The target is a DUF4440 domain-containing protein from Pelagibius.

Target sequence: MNAETEIAEVLYTLEARLMDPLVRCSPSVVDGLLSDDFVEFGSSGRVYDKAIMIEALRQDPGFDGPRTIINFKALELSSLVVLVTYRIRETGTIRSSIWRSNGEYWEMVFHQGTRSASG

Starting nanobody, numbered sequentially: QVQLVESGGGLVQAGGSLRLSCAASGFTFSNANVAWYRQAPGKEREWVAAIYAEEGSTRYADSVKGRFTISRDNAKNTVYLQMNSLKPEDTAVYYCNVLVIKNKYSPEYYWGQGTQVTVSA

Backbone model:
Amino acid sequence: MNAETEIAEVLYTLEARLMDPLVRCSPSVVDGLLSDDFVEFGSSGRVYDKAIMIEALRQDPGFDGPRTIINFKALELSSLVVLVTYRIRETGTIRSSIWRSNGEYWEMVFHQGTRSASG
Amino acid sequence: QVQLVESGGGLVQAGGSLRLSCAASGFTFSNANVAWYRQAPGKEREWVAAIYAEEGSTRYADSVKGRFTISRDNAKNTVYLQMNSLKPEDTAVYYCNVLVIKNKYSPEYYWGQGTQVTVSA
């Protein structure tokens, strides 16, 4: 397995971890996955910073249904910065994230959800 | 080693009650968020209820709200699902699922083996 494939598998795992309701209701785990300067543009048009996101996920962790990542792609912008794109099957939203390595761990710096054109 | 063992399933008539147990070894439930899921034949696994670690707050799927109660007994290191007013559509294998947080960078998931609940008309 080459380094590019290994990084993509790690980031897929971290994206999936953020989808897990047990993780979402665990503020300390979410804190470790998000950078302090994290920003999200939600598919509803709401803007989240790290603190707002942690509380929002705790209040609505998504136990009500699965969230399945499909069409996952990782594009290394540098050895320390990766753009990922994917779709969530159940909601039909398309997603992008920017992950940055801090030397030992990956942190999400940016996330954007977009409603698909068909739905 | 972390292990989860579900028990308390069985055959019950509609309108009846069962109490499921999820007993843990290798970690303490008081520090873990716990969820119950169920899977009926030919269907995808679905969430039923969850109990949060410290404050003990609970969440329920709409289909079971008011009928099921999740609780934790720290002395027995066990989480319970009290199921009242059971319906045939509650028939499924029930699983407990836990996220064990050794540190915020290395959470681990564990599932029990499941316990069968069958509700007859």

All structures and effects described here come from computer prediction, and none has been confirmed by experiment.

## Trial 1: Leu99Val, Tyr105Met, Pro107Thr

These three CDR3 mutations are predicted to be tolerated, and the starting design stays the reference. Val99 keeps leucine's hydrophobic contacts with target Leu22 and Val23. Met105 still meets the target's own Tyr105 but loses Gly32 and a backbone hydrogen bond to Arg17. Thr107 only grazes target Arg17, whereas proline lay against both it and Val29. New contacts from binder Asn33 and Ala35 to target Leu22 may offset these losses.

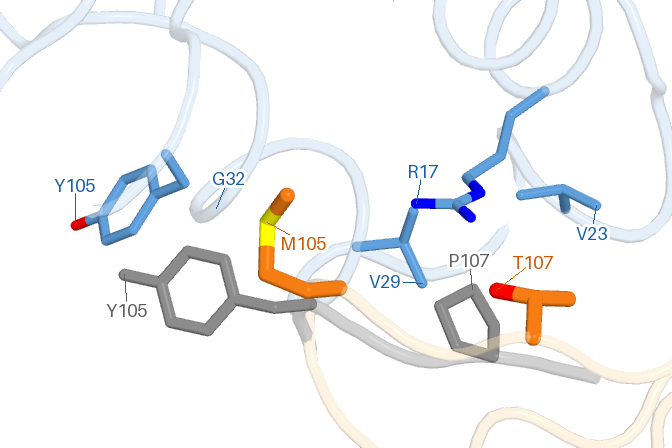
Tyr105Met and Pro107Thr near target Arg17, Val29, Gly32 and Tyr105, with old side chains in gray, new ones in orange and target residues in blue. Only one of the repeated predictions is pictured each time, with dashes for its possible hydrogen bonds; some don't hold up in repeat predictions, and the text doesn't count them.

## Trial 2: Val34Leu

Val34Leu, in CDR1, is predicted to be neutral and is not kept. Either side chain makes only marginal contact with target Leu22, so the extra carbon probably has little to act on. A salt bridge appears between binder Glu54 and target Arg58, without a net benefit.

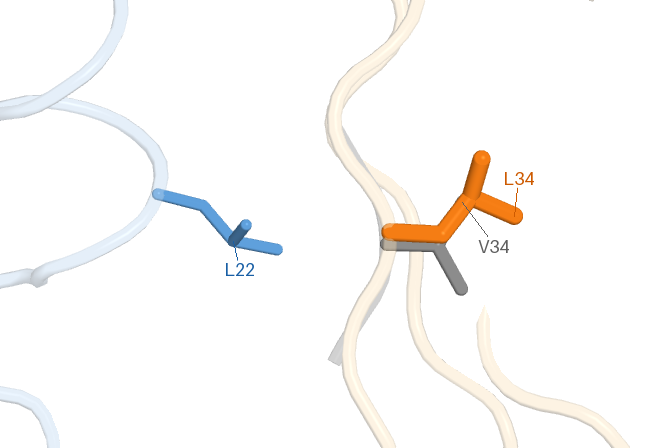
Val34Leu beside target Leu22.

## Trial 3: Arg59Gly

The prediction for Arg59Gly, in CDR2, is damaging. The arginine hydrogen-bonds to the backbone of target Gln59, while glycine makes no lasting contact. Losing a long side chain that can donate hydrogen bonds is the likely cost, so the reference keeps Arg59.

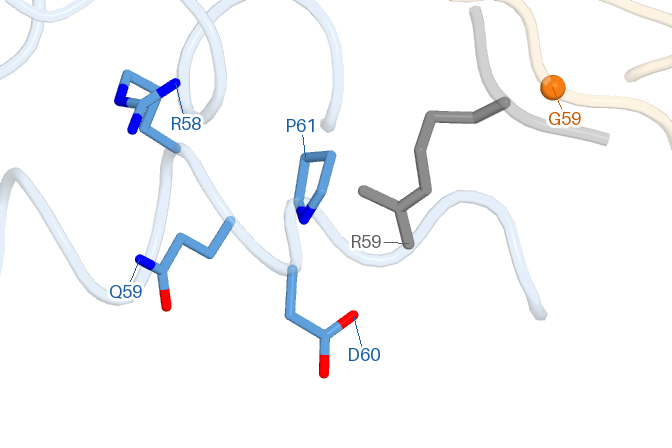
Arg59Gly with target Arg58, Gln59, Asp60 and Pro61.

## Trial 4: Asn97Gly, Pro107Arg

Together, these CDR3 mutations are predicted to be severely damaging, and the nanobody can no longer be placed reliably. In the reference, Asn97 rests on target Leu22, and Pro107 on target Arg17 and Val29. Glycine removes a side chain, while arginine would bring positive charge close to Arg17. Either could be responsible.

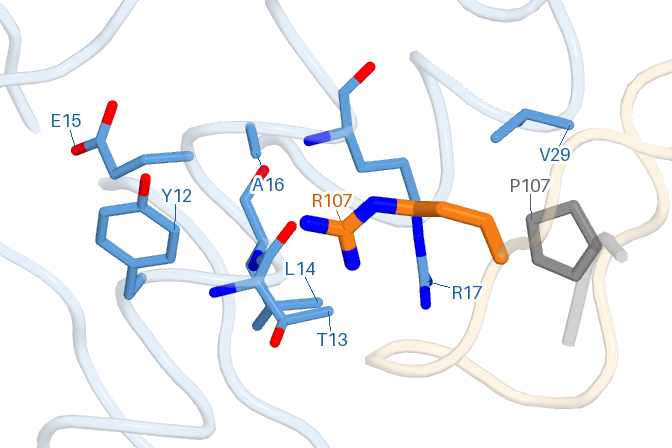
Pro107Arg laid onto the earlier design's pose, near target Arg17 and Val29.

## Trial 5: Ala35Arg, Leu99Pro, Tyr105Gln

This combination is predicted to be highly damaging, leaving the binding geometry uncertain. Ala35, in CDR1, lies at the edge of target Leu22 and Phe63, a hydrophobic setting ill suited to a long, charged arginine. Proline could distort the strand that presents Leu99 to target Leu22 and Val23, and glutamine replaces the ring that meets target Gly32 and Tyr105. Their effects cannot be separated.

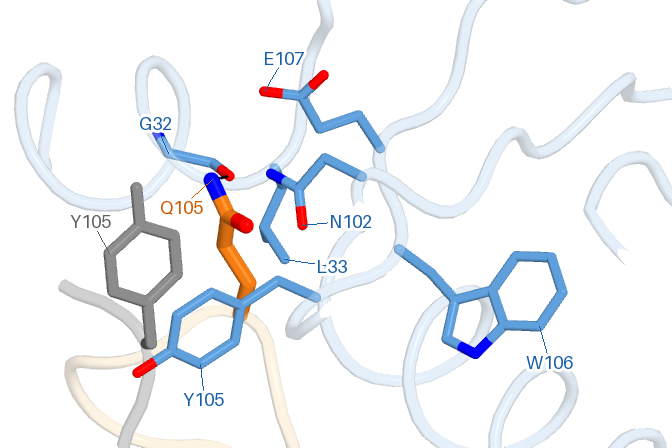
Tyr105Gln near target Gly32, Tyr105 and Trp106.

## Trial 6: Leu99His, Tyr105Val

Leu99His with Tyr105Val is predicted to be strongly damaging, and no dependable complex emerges. Histidine would set a polar ring against target Leu22 and Val23, and valine may be too short to reach target Tyr105. The tolerated valine and methionine of trial 1 preserved, respectively, aliphatic character and reach.

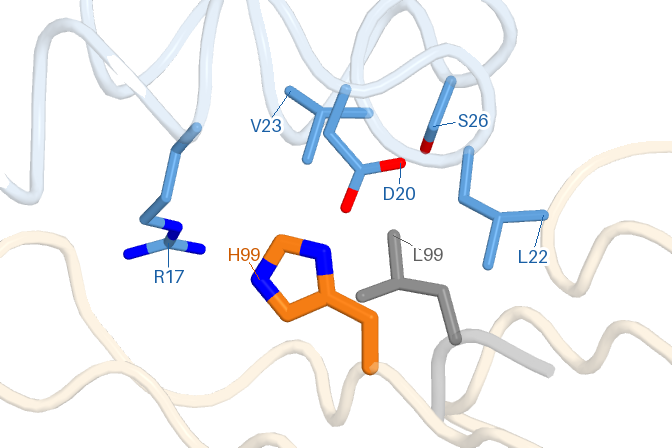
Leu99His near target Asp20, Leu22 and Val23.

## Trial 7: Asn33Phe, Ala50Lys, Leu99Phe

Here the predicted effect is very damaging, with no trustworthy placement of the binder. Phe33 cannot reproduce asparagine's hydrogen bonds to target Ser26 and the Cys25 backbone. Lys50 puts a charge where alanine touches target Phe63, and Phe99 adds bulk over target Leu22 and Val23. Crowding is plausible, though no single mutation can be blamed.

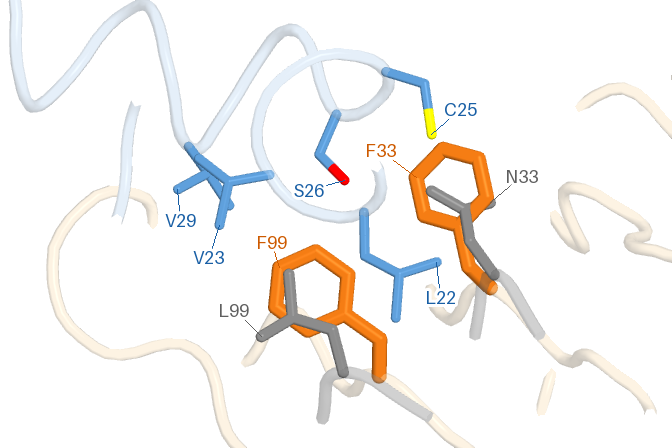
Asn33Phe and Leu99Phe near target Leu22, Val23, Cys25 and Ser26.

## Trial 8: Val34Asp

Val34Asp is predicted to be tolerated, and the reference is unchanged. Like valine, aspartate scarcely reaches target Leu22, while binder Asn33 shifts its hydrogen bond from the backbone of target Cys25 to that of Leu22. Indifference to a charge suggests that this side chain points away from the interface, although it could still matter for folding.

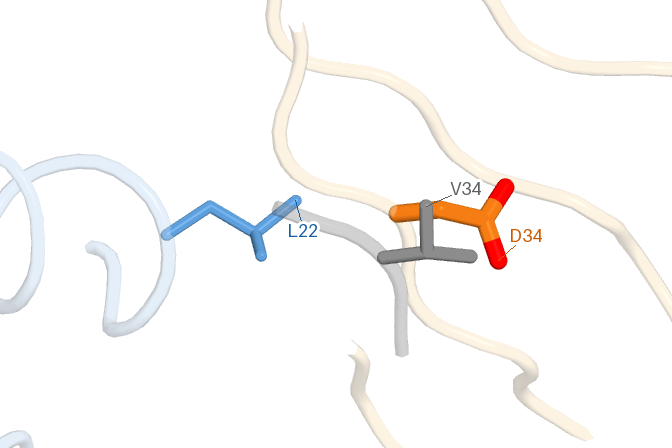
Val34Asp beside target Leu22.

## Trial 9: Tyr52Phe, Tyr109Phe

Tyr52Phe in CDR2 with Tyr109Phe in CDR3 is predicted to be advantageous, and this variant becomes the reference. Each mutation removes a hydroxyl and keeps the ring. Phe52 stays on target Cys25 and trades Pro61 and Arg58, including a hydrogen bond, for Phe63. Phe109 gives up its hydrogen bond to target Asp20 and lies against Arg17 and Val23. Binder Asn33 and Ala35 also settle onto target Leu22. Better nonpolar packing may outweigh the lost hydrogen bonds, but neither mutation can be credited alone.

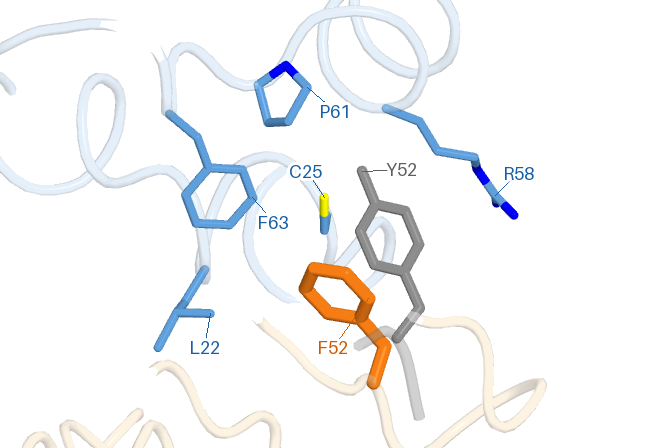
Tyr52Phe among target Leu22, Cys25, Arg58, Pro61 and Phe63.

## Trial 10: Asn33Ser

On its own, Asn33Ser is predicted to be advantageous, so it joins the reference. Asparagine was hydrogen-bonded to target Ser26 and the Leu22 backbone, whereas serine only brushes these residues. Meanwhile, binder Glu54 gains contact with target Ser28, including a hydrogen bond to its backbone. The smaller residue may let the neighboring CDR2 loop sit more favorably.

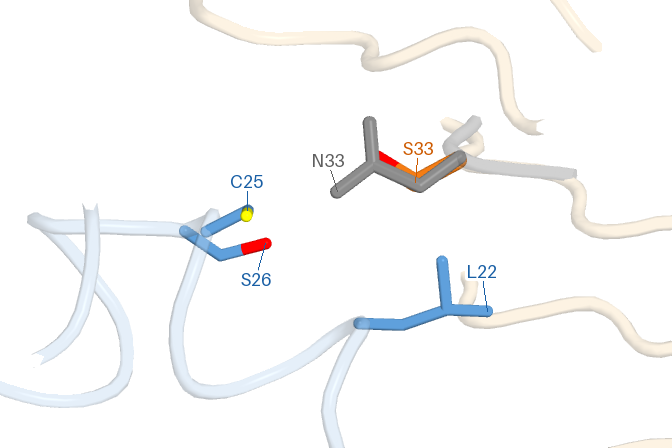
Asn33Ser near target Leu22, Cys25 and Ser26.

## Trial 11: Tyr105Asn, Phe109Met

Replacing these two CDR3 aromatics is predicted to be severely damaging. Asn105 leaves target Gly32 and reaches Leu14 and Trp106, hydrogen-bonding to the latter's backbone. Met109 exchanges target Val23 for Leu22, and binder Lys104 loses its salt bridge to target Asp31. The loop appears to shift, and its new contacts do not seem to compensate for the old ones.

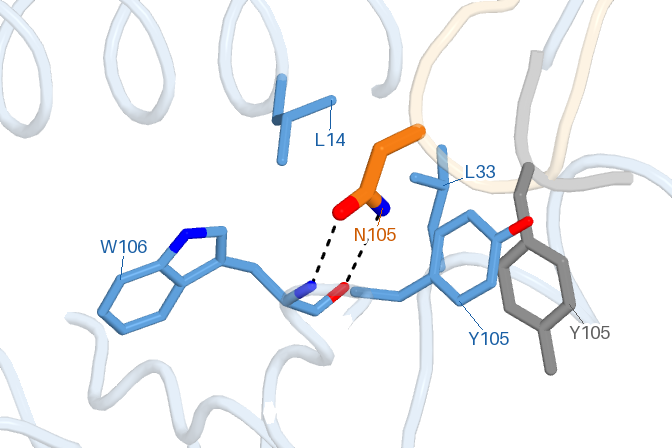
Tyr105Asn, with the old binder laid onto the new pose, near target Leu14, Tyr105 and Trp106.

## Trial 12: Glu54Asp, Pro107Leu

A large, damaging effect is predicted for this pair. Asp54, one carbon shorter than glutamate, loses the hydrogen bonds to target Ser28, and binder Glu55 loses its salt bridge to target Arg58. Leu107 retains proline's contacts with target Arg17 and Val29. The contacts thus point toward lost reach in CDR2, without clearing the leucine.

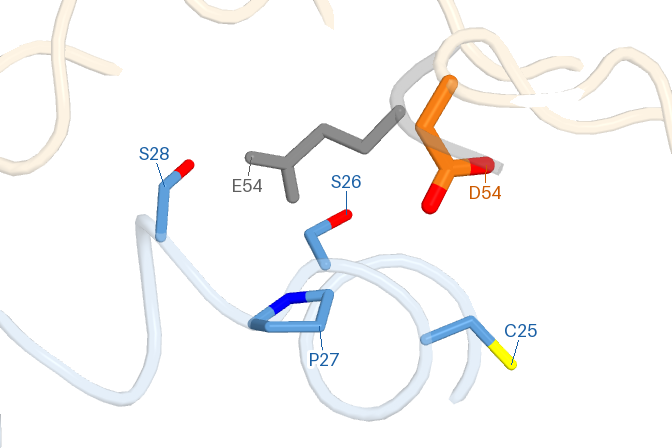
Glu54Asp beside target Cys25, Ser26, Pro27 and Ser28.

## Trial 13: Asn97Asp, Ile101Thr

These CDR3 mutations are predicted to be strongly damaging, a result the contacts do not explain. Position 97 still skims target Leu22, and position 101 still meets target Val29. Both mutations add polarity beside hydrophobic residues, however, and shielding a charge or hydroxyl from water may be costly.

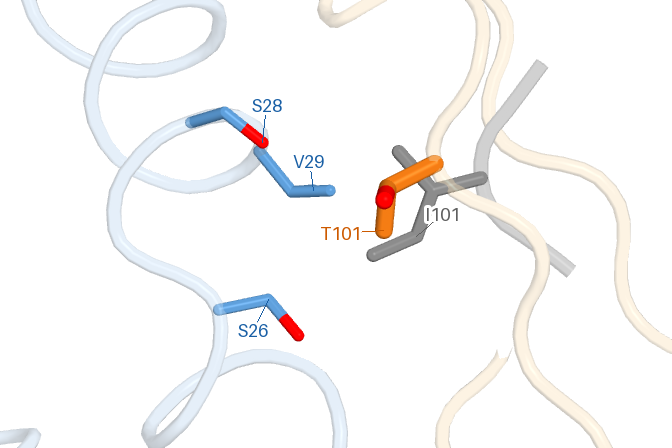
Ile101Thr near target Ser26, Ser28 and Val29.

## Trial 14: Gly56Asp, Ser57Pro, Pro107Val

This set is predicted to be advantageous, and all three mutations enter the reference. Positions 56 and 57 make no consistent target contact before or after, though they could affect the shape of CDR2. Val107 covers target Arg17 and Val29 as proline did. Binder Ser33 gains contact with target Leu22, while binder Phe109 loses Arg17. These small shifts do not reveal the source of the gain.

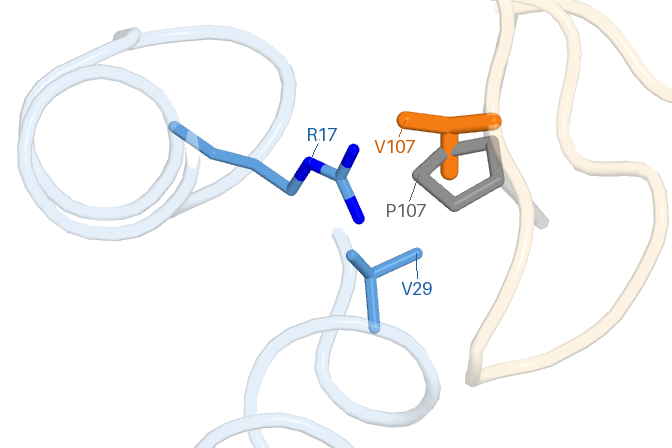
Pro107Val against target Arg17 and Val29.

## Trial 15: Ser33Phe, Ala35Leu, Asn97Ile

Together these are predicted to be highly damaging, and the nanobody's position becomes uncertain. All three original residues lie on or near target Leu22, and each replacement is larger and more hydrophobic. The chemistry suits a leucine, but there is probably too little room. Phe33 also featured in the damaging set of trial 7.

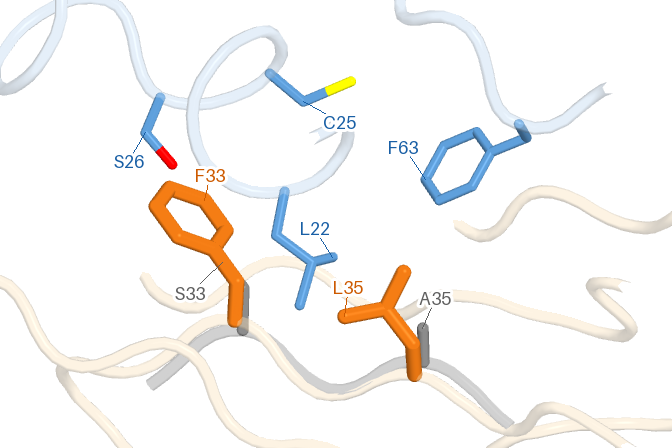
Ser33Phe and Ala35Leu laid onto the earlier design's pose, near target Leu22, Cys25 and Phe63.

## Trial 16: Arg59Asn

Arg59Asn is predicted to be damaging. In the current reference, the arginine hydrogen-bonds to the backbone of target Arg58, while asparagine holds no stable contact. Since asparagine can also donate hydrogen bonds, this result and trial 3 suggest that arginine's length matters.

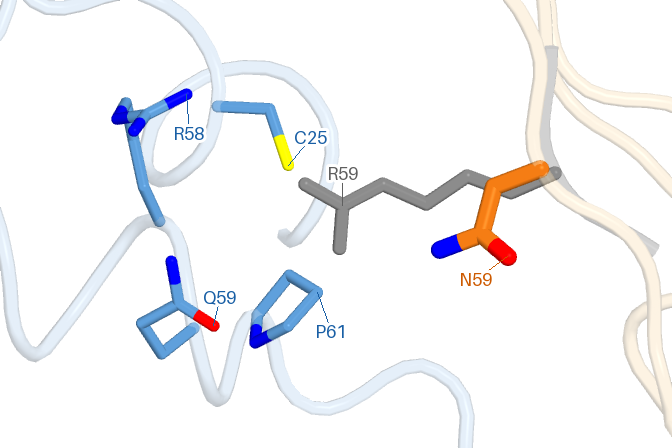
Arg59Asn near target Arg58, Gln59 and Pro61.

## Trial 17: Val34Pro

For Val34Pro the prediction is severely damaging, with no reliable binding arrangement. Valine has little contact with target Leu22, and leucine and aspartate were tolerated earlier, so the cause probably lies in the backbone. Proline lacks an amide hydrogen and could disrupt the strand carrying binder Ser33 and Ala35.

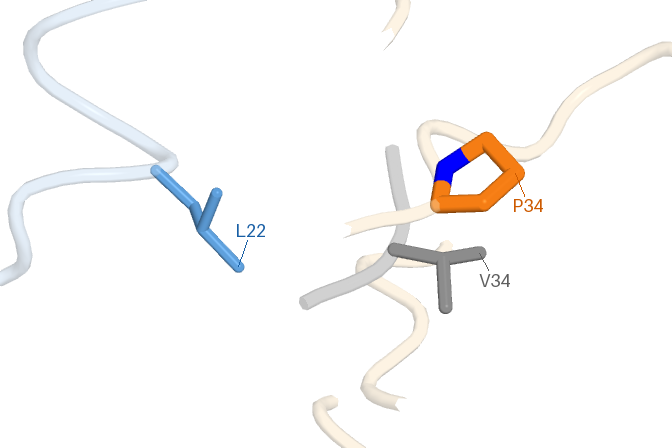
Val34Pro beside target Leu22.

## Trial 18: Leu99Tyr, Ile101Pro, Val107Ile

These CDR3 mutations are predicted to be very damaging, and no convincing complex results. Tyr99 would press a large ring against target Leu22 and Val23. Pro101 constrains the loop where isoleucine meets target Val29, and Ile107 adds bulk near target Arg17 and Val29. Any of them could contribute.

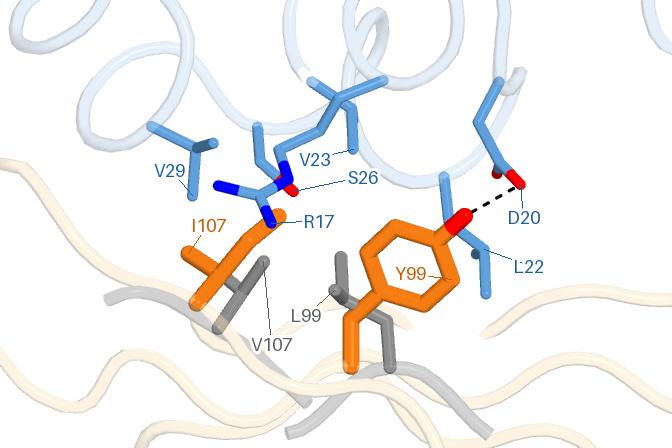
Leu99Tyr and Val107Ile near target Arg17, Leu22, Val23 and Val29.

## The resulting design

The best design is the reference from trial 14, carrying Asn33Ser, Tyr52Phe, Gly56Asp, Ser57Pro, Pro107Val and Tyr109Phe. Its interface is modelled with confidence and is predicted to be far better than the starting one.

Final sequence: QVQLVESGGGLVQAGGSLRLSCAASGFTFSNASVAWYRQAPGKEREWVAAIFAEEDPTRYADSVKGRFTISRDNAKNTVYLQMNSLKPEDTAVYYCNVLVIKNKYSVEFYWGQGTQVTVSA

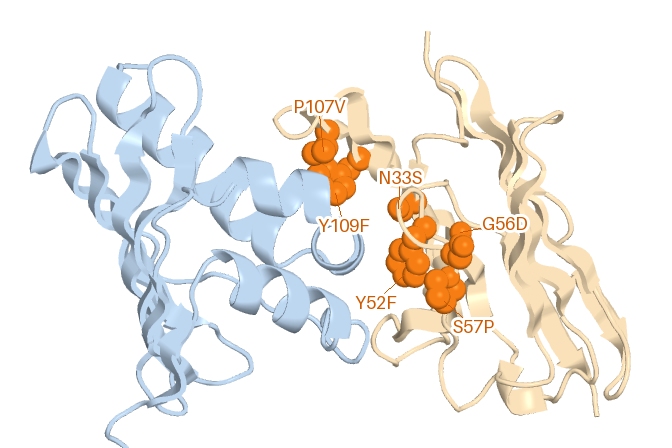
The final complex, with the target in pale blue, the binder in pale orange and side chains that differ from the start as orange spheres.

## What this target wants

The predictions favor close-fitting, largely nonpolar coverage of target Leu22, Val23, Val29 and Phe63. On the binder, that means small residues at 33, 35 and 50, Trp47 against target Phe63, aliphatic side chains at 99 and 101, a compact residue such as valine at 107, and phenylalanines at 52 and 109. Binder Tyr105 covers target Gly32 and Tyr105, with methionine tolerated in one combination.

Around this core, the predictions favor long polar side chains on the binder: Glu54 reaching target Ser28, Glu55 and Lys104 pairing with target Arg58 and Asp31 respectively, and Arg59 reaching the target backbone.

They disfavor shortening binder Arg59 or placing proline at 34. Less certainly, because these changes came in groups, they disfavor bulk or charge around target Leu22 and Phe63, rings at binder position 99, proline or threonine at 101, and shorter side chains at 54 and 105.